Shaping a minibinder against a GCN5 family acetyltransferase

The starting design was an 83-residue minibinder with three helices, set against a GCN5 family acetyltransferase from Eikenella.

Target sequence, possibly one domain of the protein: MSQSPYPPAAYPEKVGTYPALCHSGGGYFYDDVLEYRVWCHPERGAPDLYEGDDYFHAFATHAEALAFAKGQPGSEAPLVLVRQQEYIDEPQPGTFIRRTGERITEWLPEWLENSRRQPGSIEAFLA

Starting binder sequence: LSYNKLIFFAGQFMELVEELGLEYESKEEARAAAKDFLIMKAAQIGELDLSDPELVAMIEKVTDEMVELYKHIARRKGGFKWQ

Here is the predicted structure of the unmutated complex.
Amino acid sequence: MSQSPYPPAAYPEKVGTYPALCHSGGGYFYDDVLEYRVWCHPERGAPDLYEGDDYFHAFATHAEALAFAKGQPGSEAPLVLVRQQEYIDEPQPGTFIRRTGERITEWLPEWLENSRRQPGSIEAFLA
Amino acid sequence: LSYNKLIFFAGQFMELVEELGLEYESKEEARAAAKDFLIMKAAQIGELDLSDPELVAMIEKVTDEMVELYKHIARRKGGFKWQ
Repeated sequence: MSQSPYPPAAYPEKVGTYPALCHSGGGYFYDDVLEYRVWCHPERGAPDLYEGDDYFHAFATHAEALAFAKGQPGSEAPLVLVRQQEYIDEPQPGTFIRRTGERITEWLPEWLENSRRQPGSIEAFLA
Repeated sequence: LSYNKLIFFAGQFMELVEELGLEYESKEEARAAAKDFLIMKAAQIGELDLSDPELVAMIEKVTDEMVELYKHIARRKGGFKWQ
């Protein structure tokens, strides 16, 4: 039950090719899981690979990311990179609208639960 | 008020953190700001009920999740200084 909310990467051949800089939060529906990320911090004990800079490792599955994070000092729990083709915006307080436009967003994996976009999801959210 | 609506509001907060460069000096300050944001948004849509223990628990859970994402954003900007 709890393991089913963590789909594998939709495009496994592209894991590790996505940019580090991406949105955080915004629109809670997602269309694809792209990769799972484990961010590593040299100041907290991870290897120093880029002159002190933080970095991440990318994985196709949550289980792989979690296993890596458990074994790597200085790492954080996995995050997930998702693709969104539509999202909900609030241009004025209390006014919600649908927006179209692809974006890549970094979420907590827990936010994947019940957040997969389906026909009518945005309308149901707004009702 | 659902967990999914709270996550939507959490995402809005993260966007503000990024766009406005919001910085907090402590976990307690960041947590208070995140929780206040969720409460404000729930009240705006008429779905706030602080006498409902399940809703309060969901707000606390999502607030903690927002703090974790804030820490990630702050670390990426550099100069993150919480313990």

All structures and binding outcomes here are predictions, with no experimental measurements behind them.

On binder helix 1, Phe8 lay among the target's Tyr28, Ile88, Phe96 and Phe125, while Glu15 formed a salt bridge with target Arg103. Helix 2 paired its Lys41 with target Glu90. On helix 3, Glu65 and Leu69 rested against the target's Leu108 and Trp111, while His72 and Arg76 met target Trp39. This design was the first baseline, meaning the best design so far, from which each mutant was made and against which it was judged.

1. The way I see it, K5Y with E15R was a large loss for predicted binding. In helix 1, Tyr5 kept the lysine's contact with target Phe125 and added Tyr28. Reversing the charge at position 15 traded target Arg103 and Gly26 for a salt bridge to Asp89. Elsewhere, binder Glu18 lost its hydrogen bond to target Ser24, and binder Ile45 left target Phe96. The new contacts apparently could not replace the old.

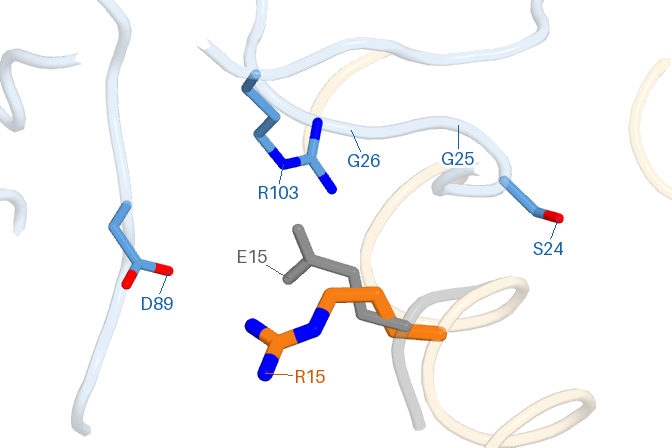
The E15R site, with the old side chain gray, the new one orange, and target residues including Gly26, Asp89 and Arg103 blue. Here and below, any dashes link polar atoms that lie close in one sampled model; the discussion ignores those that don't recur across predictions.

2. The computed verdict on E65Q, E68K and L69F was improved binding, and this helix 3 mutant became the baseline. Phe69 retained the leucine's contacts with target Leu108 and Trp111 and also reached Ser24, Leu79 and Glu106. Lys68, replacing a glutamate with no lasting partner, lay against target Leu108 and paired with Glu110. Gln65 preserved the hydrogen bond to target Trp111. Fuller packing and complementary charge may both have helped.

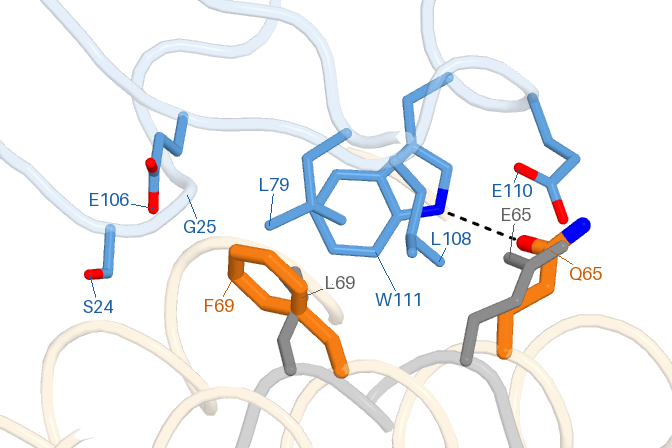
L69F and E65Q beside target Leu79, Glu106, Leu108 and Trp111.

3. With K5E, F8Q and E18P, affinity was predicted to fall sharply. Glu5 lost touch with target Phe125. Gln8 hydrogen-bonded to the backbone of target Gly27 and Tyr28 but gave up the ring's contacts with Ile88, Phe96 and Phe125. Pro18 lost the hydrogen bonds to target Ser24. Poorer hydrophobic burial was a plausible cause, and proline may also have distorted helix 1.

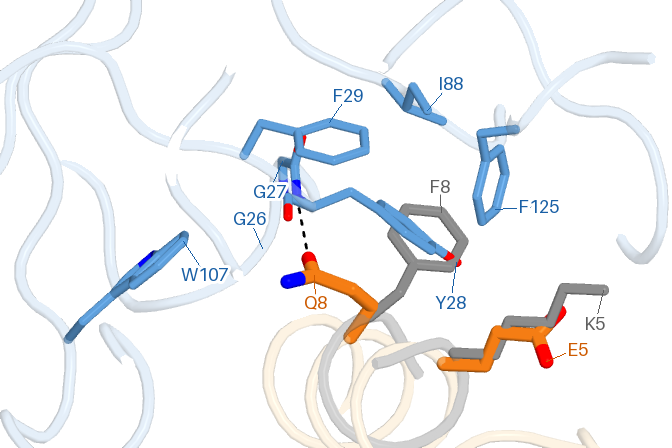
F8Q and K5E with target Gly27, Tyr28, Ile88 and Phe125.

4. Binding-wise, the mutant carrying F8M, E15D and R76H was modelled as severely impaired. Met8 still met target Tyr28 and Phe125, but not Ile88 or Phe96. The shorter Asp15 only grazed target Arg103. His76 stayed against target Trp39 without the arginine's salt bridge to Glu106 or hydrogen bond to Ser24. Each mutation looked fairly conservative, yet each shed interactions that probably depended on shape, reach or charge.

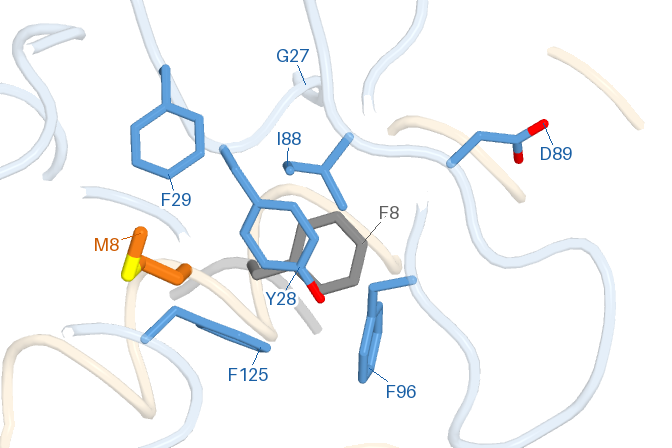
F8M among target Tyr28, Ile88, Phe96 and Phe125.

5. As I read it, G21S with H72S was a gain for predicted binding, and both were carried forward. Loop position 21 made no lasting target contact before or after. In helix 3, His72 had touched target Trp39 and Leu79 and hydrogen-bonded to Glu76 and Glu106, whereas Ser72 kept only the bond to Glu76. These local losses did not explain the gain. The binder may have settled differently, since its Asn4, Ile7 and Glu18 gained packing against target Phe125, Tyr28 and Ser24, respectively.

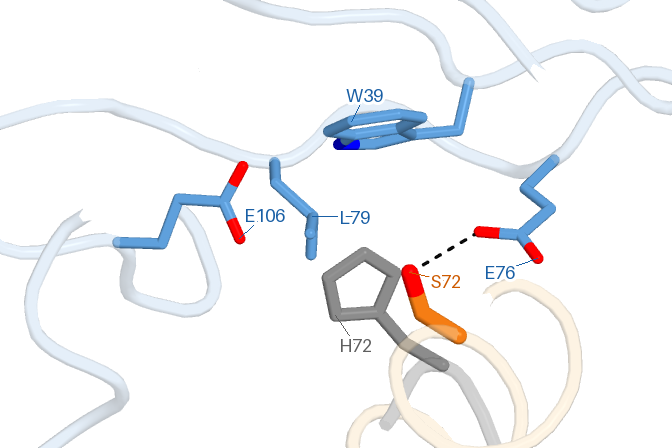
H72S near target Trp39, Glu76, Leu79 and Glu106.

6. The predicted verdict on Q44E with F69M was reduced binding. In helix 2, Gln44 had rested on target Pro93, whereas Glu44 brought a negative charge close to target Glu90. Met69 kept most of the phenylalanine's neighbours but exchanged target Leu79 for Ser24. Charge repulsion, the loss of a rigid ring, or both could have been responsible.

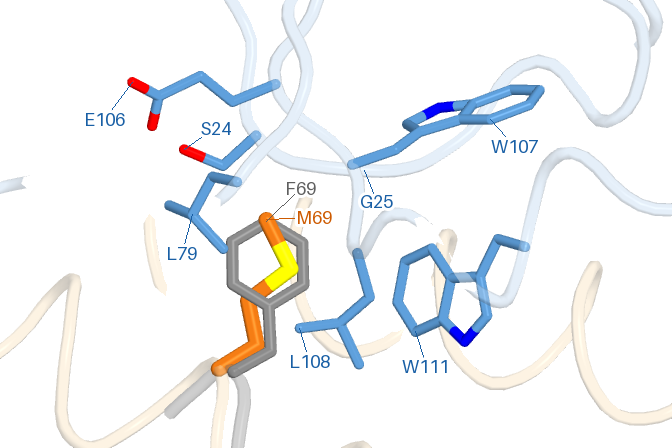
F69M with target Ser24, Leu79, Trp107, Leu108 and Trp111.

7. Given Q44M, F69V and R75M, affinity was expected to decrease. Met44 preserved the contact with target Pro93. Met75 stayed against target His41 and Arg44 while removing a positive charge near the latter, and binder Phe80 and Trp82 gained contacts with that arginine. The small Val69, however, no longer reached target Leu79, Glu106 or Trp107, making an underfilled pocket the likeliest explanation.

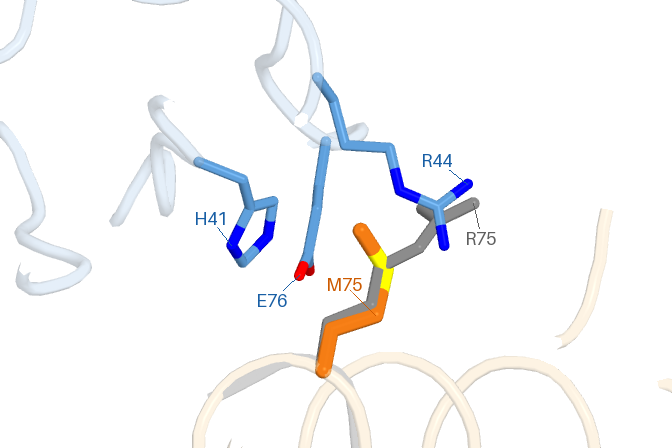
R75M beside target His41, Arg44 and Glu76.

8. In predicted binding, the mutant with F8W and I73V was greatly impaired. Position 73 only brushed target Ser24 with either side chain. Trp8 made hydrogen bonds to target Ser115 and the Tyr28 backbone and touched Phe29, but lost contacts including Ile88 and Phe96. Binder Asn4 and Lys5 also came away from target Phe125, suggesting that the larger ring unseated this end of helix 1.

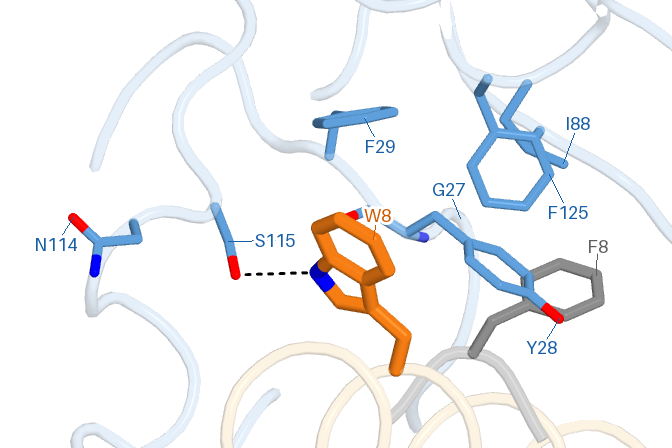
F8W among target Tyr28, Phe29, Ile88, Ser115 and Phe125.

9. To my eye, Y3E, M14I and S72V together were a gain for computed binding, and they entered the baseline. Tyr3 had only skimmed target Glu110, and Glu3 found no regular partner. Ile14 settled against target Ser24 and Gly25, which methionine had hardly touched. Val72 replaced the serine's hydrogen bond to target Glu76 with packing against Glu76 and Leu79. Either branched side chain may have supplied a closer fit.

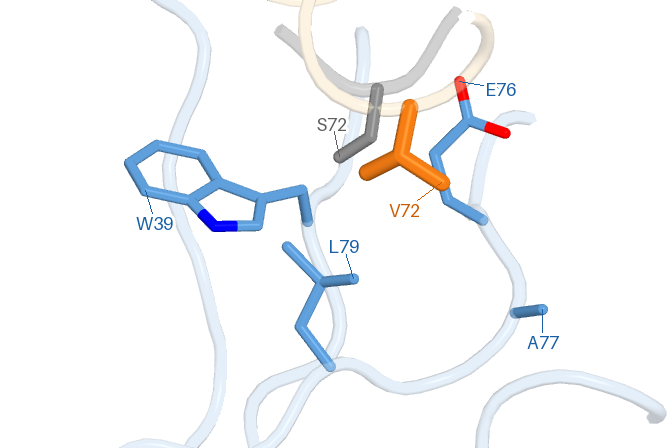
S72V near target Trp39, Glu76, Ala77 and Leu79.

10. The modelled verdict on Q44M with F69Y was sharply reduced binding. Met44 again kept the contact with target Pro93. Tyr69 retained most of the phenylalanine's packing and added hydrogen bonds to the backbone of target Gly25 and Glu106, so the contacts alone did not explain the loss. One possibility was that burying the hydroxyl, which must shed its water, cost more than those bonds repaid.

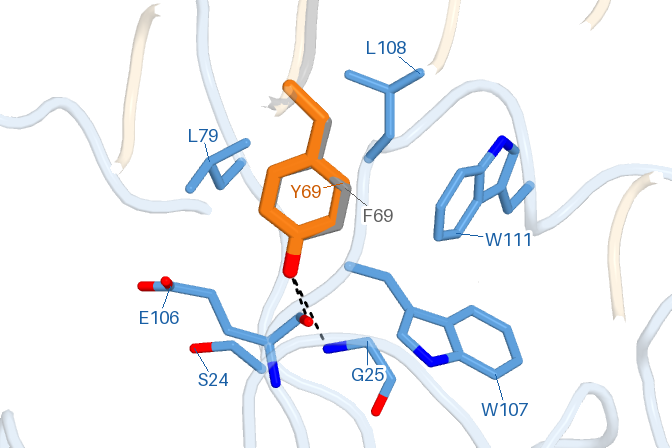
F69Y with target Gly25, Leu79, Glu106, Leu108 and Trp111.

11. With I7A and V72A, affinity for the target was predicted to decline. In helix 1, Ala7 still touched target Tyr28 but no longer reached Trp111. Ala72 had the same target neighbours as valine, Glu76 and Leu79, with less surface to offer them. Trimming either side chain could have loosened the hydrophobic packing.

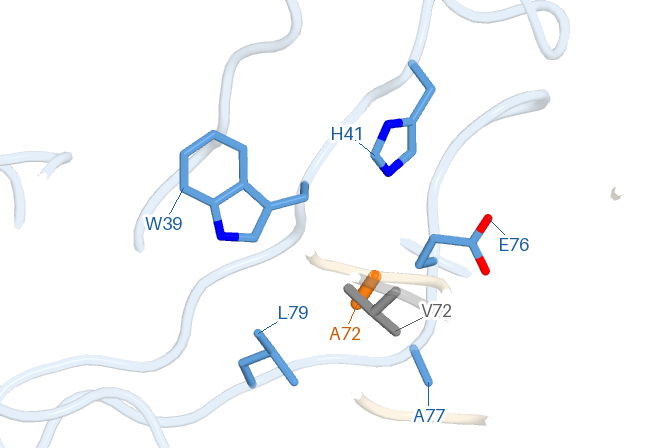
V72A beside target Trp39, Glu76 and Leu79.

12. Binding-wise, the mutant with R75Q and R76W was predicted to be badly impaired. Arg75 had touched target His41 and Arg44 and paired with Glu76, whereas Gln75 held no lasting contact. Trp76 lay against target His41 and Arg44, abandoning the arginine's partners, Trp39 and Glu106. Helix 3 thus lost salt bridges to an acidic patch, which the new aromatic packing apparently did not offset.

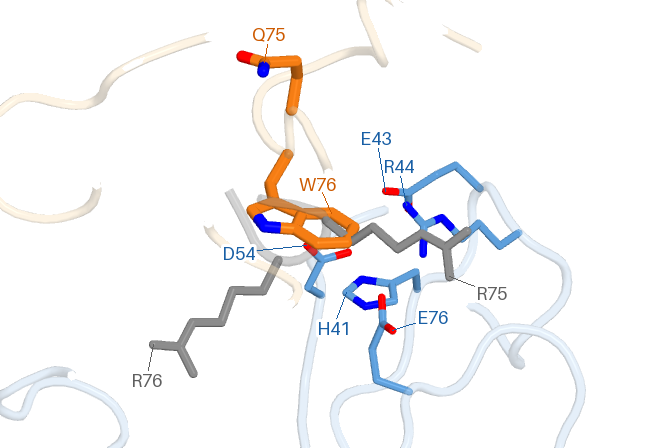
R76W and R75Q near target His41, Arg44 and Glu76, with the old binder overlaid on the new pose.

13. The way I see it, F69Y, R76S and F80Y amounted to a large loss for modelled binding. This time Tyr69 retained only target Leu79 and Leu108. Ser76, short and uncharged, lost both target Trp39 and Glu106. Tyr80, at a previously unengaged loop position, reached target Asp54, but that was probably little compensation for the losses along helix 3.

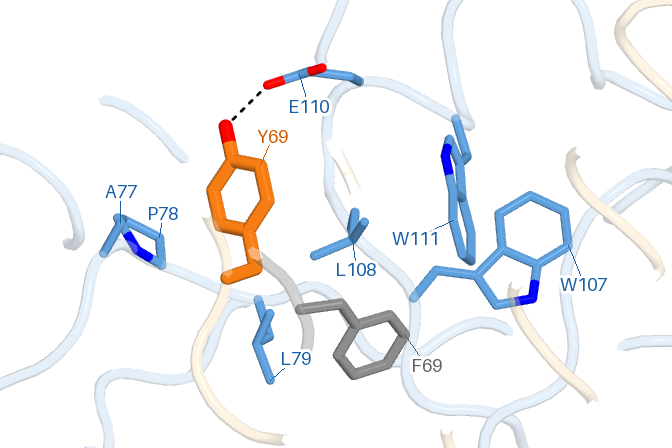
F69Y among target Leu79, Trp107, Leu108 and Trp111.

14. The computed verdict on L55Q, F69Q and F80L was much weaker binding. Neither position 55 in helix 3 nor loop position 80 engaged the target before or after. Gln69 hydrogen-bonded to the backbone of target Glu106 but lost Leu79, Trp107 and Trp111. A polar amide seemed a poor match for this largely hydrophobic pocket, although effects of the other mutations on the binder's fold could not be excluded.

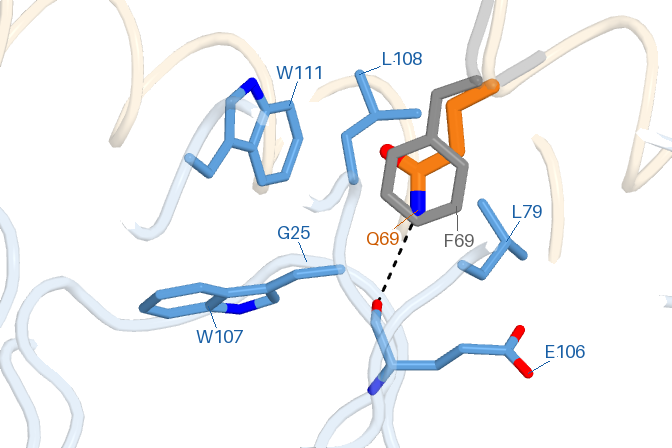
F69Q with target Leu79, Glu106, Leu108 and Trp111.

15. Given E18N and R76Y, affinity was expected to drop steeply. Asn18 rested against target Ser24 as glutamate had. Tyr76 kept target Trp39 and added Leu21, but lost the salt bridge to Glu106. As with histidine, tryptophan and serine at this binder position, the missing charge pair was a plausible cause.

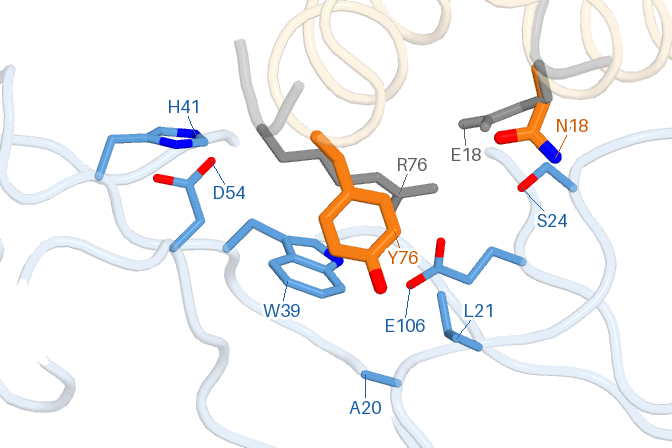
R76Y and E18N near target Leu21, Ser24, Trp39 and Glu106.

16. In modelled binding, the mutant with K71H, V72W and F80R was heavily impaired. His71 lost the lysine's faint contact with target Glu76, while Trp72 hydrogen-bonded to that glutamate but left target Leu79. Arg80 newly engaged target Tyr50, Asp53 and the backbone of Asp54 and Phe56. Binder Arg75 switched its salt bridge from target Glu76 to Glu43, and binder Ile45 left target Phe96. The bulky tryptophan or the newly attached loop may have drawn the binder out of position.

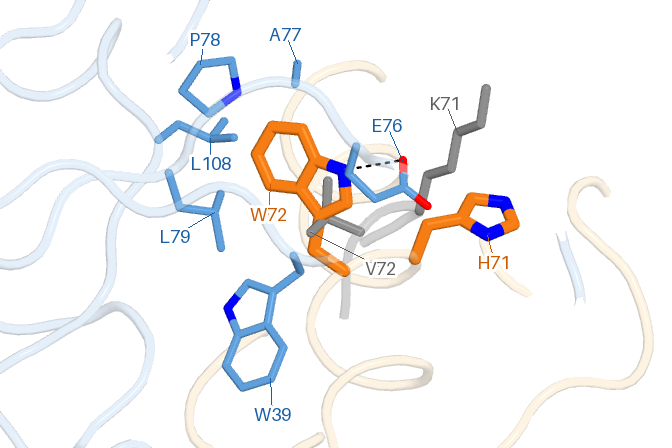
V72W and K71H beside target Trp39, Glu76 and Leu79.

The best design overall was mutant 9, predicted to bind far better than the start and modelled with a confident interface. Relative to the start, it carried Y3E, M14I, G21S, E65Q, E68K, L69F and H72V.

Final binder sequence: LSENKLIFFAGQFIELVEELSLEYESKEEARAAAKDFLIMKAAQIGELDLSDPELVAMIEKVTDQMVKFYKVIARRKGGFKWQ

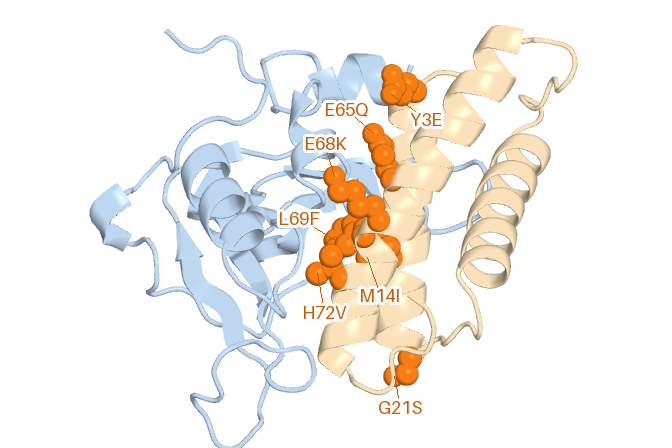
The whole final complex, with the target pale blue, the binder pale orange, and side chains that differ from the start as orange spheres.

Because mutations always came in groups, the preferences of single positions remained inferences. The predictions favored two phenylalanine anchors on the binder: Phe8 among target Tyr28, Ile88, Phe96 and Phe125, and Phe69 among target Leu79, Trp107, Leu108 and Trp111. They also favored binder Arg76, which could both lie against target Trp39 and pair with Glu106. Around these, the best design used branched hydrophobic residues at binder positions 7, 14 and 72, and charge pairs from its Lys41, Lys68 and Arg75 to target Glu90, Glu110 and Glu76, respectively.

The predictions disfavored smaller, more flexible or more polar replacements for either anchor, and even close aromatic relatives, tryptophan at binder position 8 and tyrosine at 69. Mutants that replaced binder Glu15 or Arg76, or put alanine or tryptophan at 72, also fared worse. New hydrogen bonds appeared in many losing mutants, so the predictions favored preserving the anchors' fit and the Arg76 salt bridge over adding polar contacts at their expense.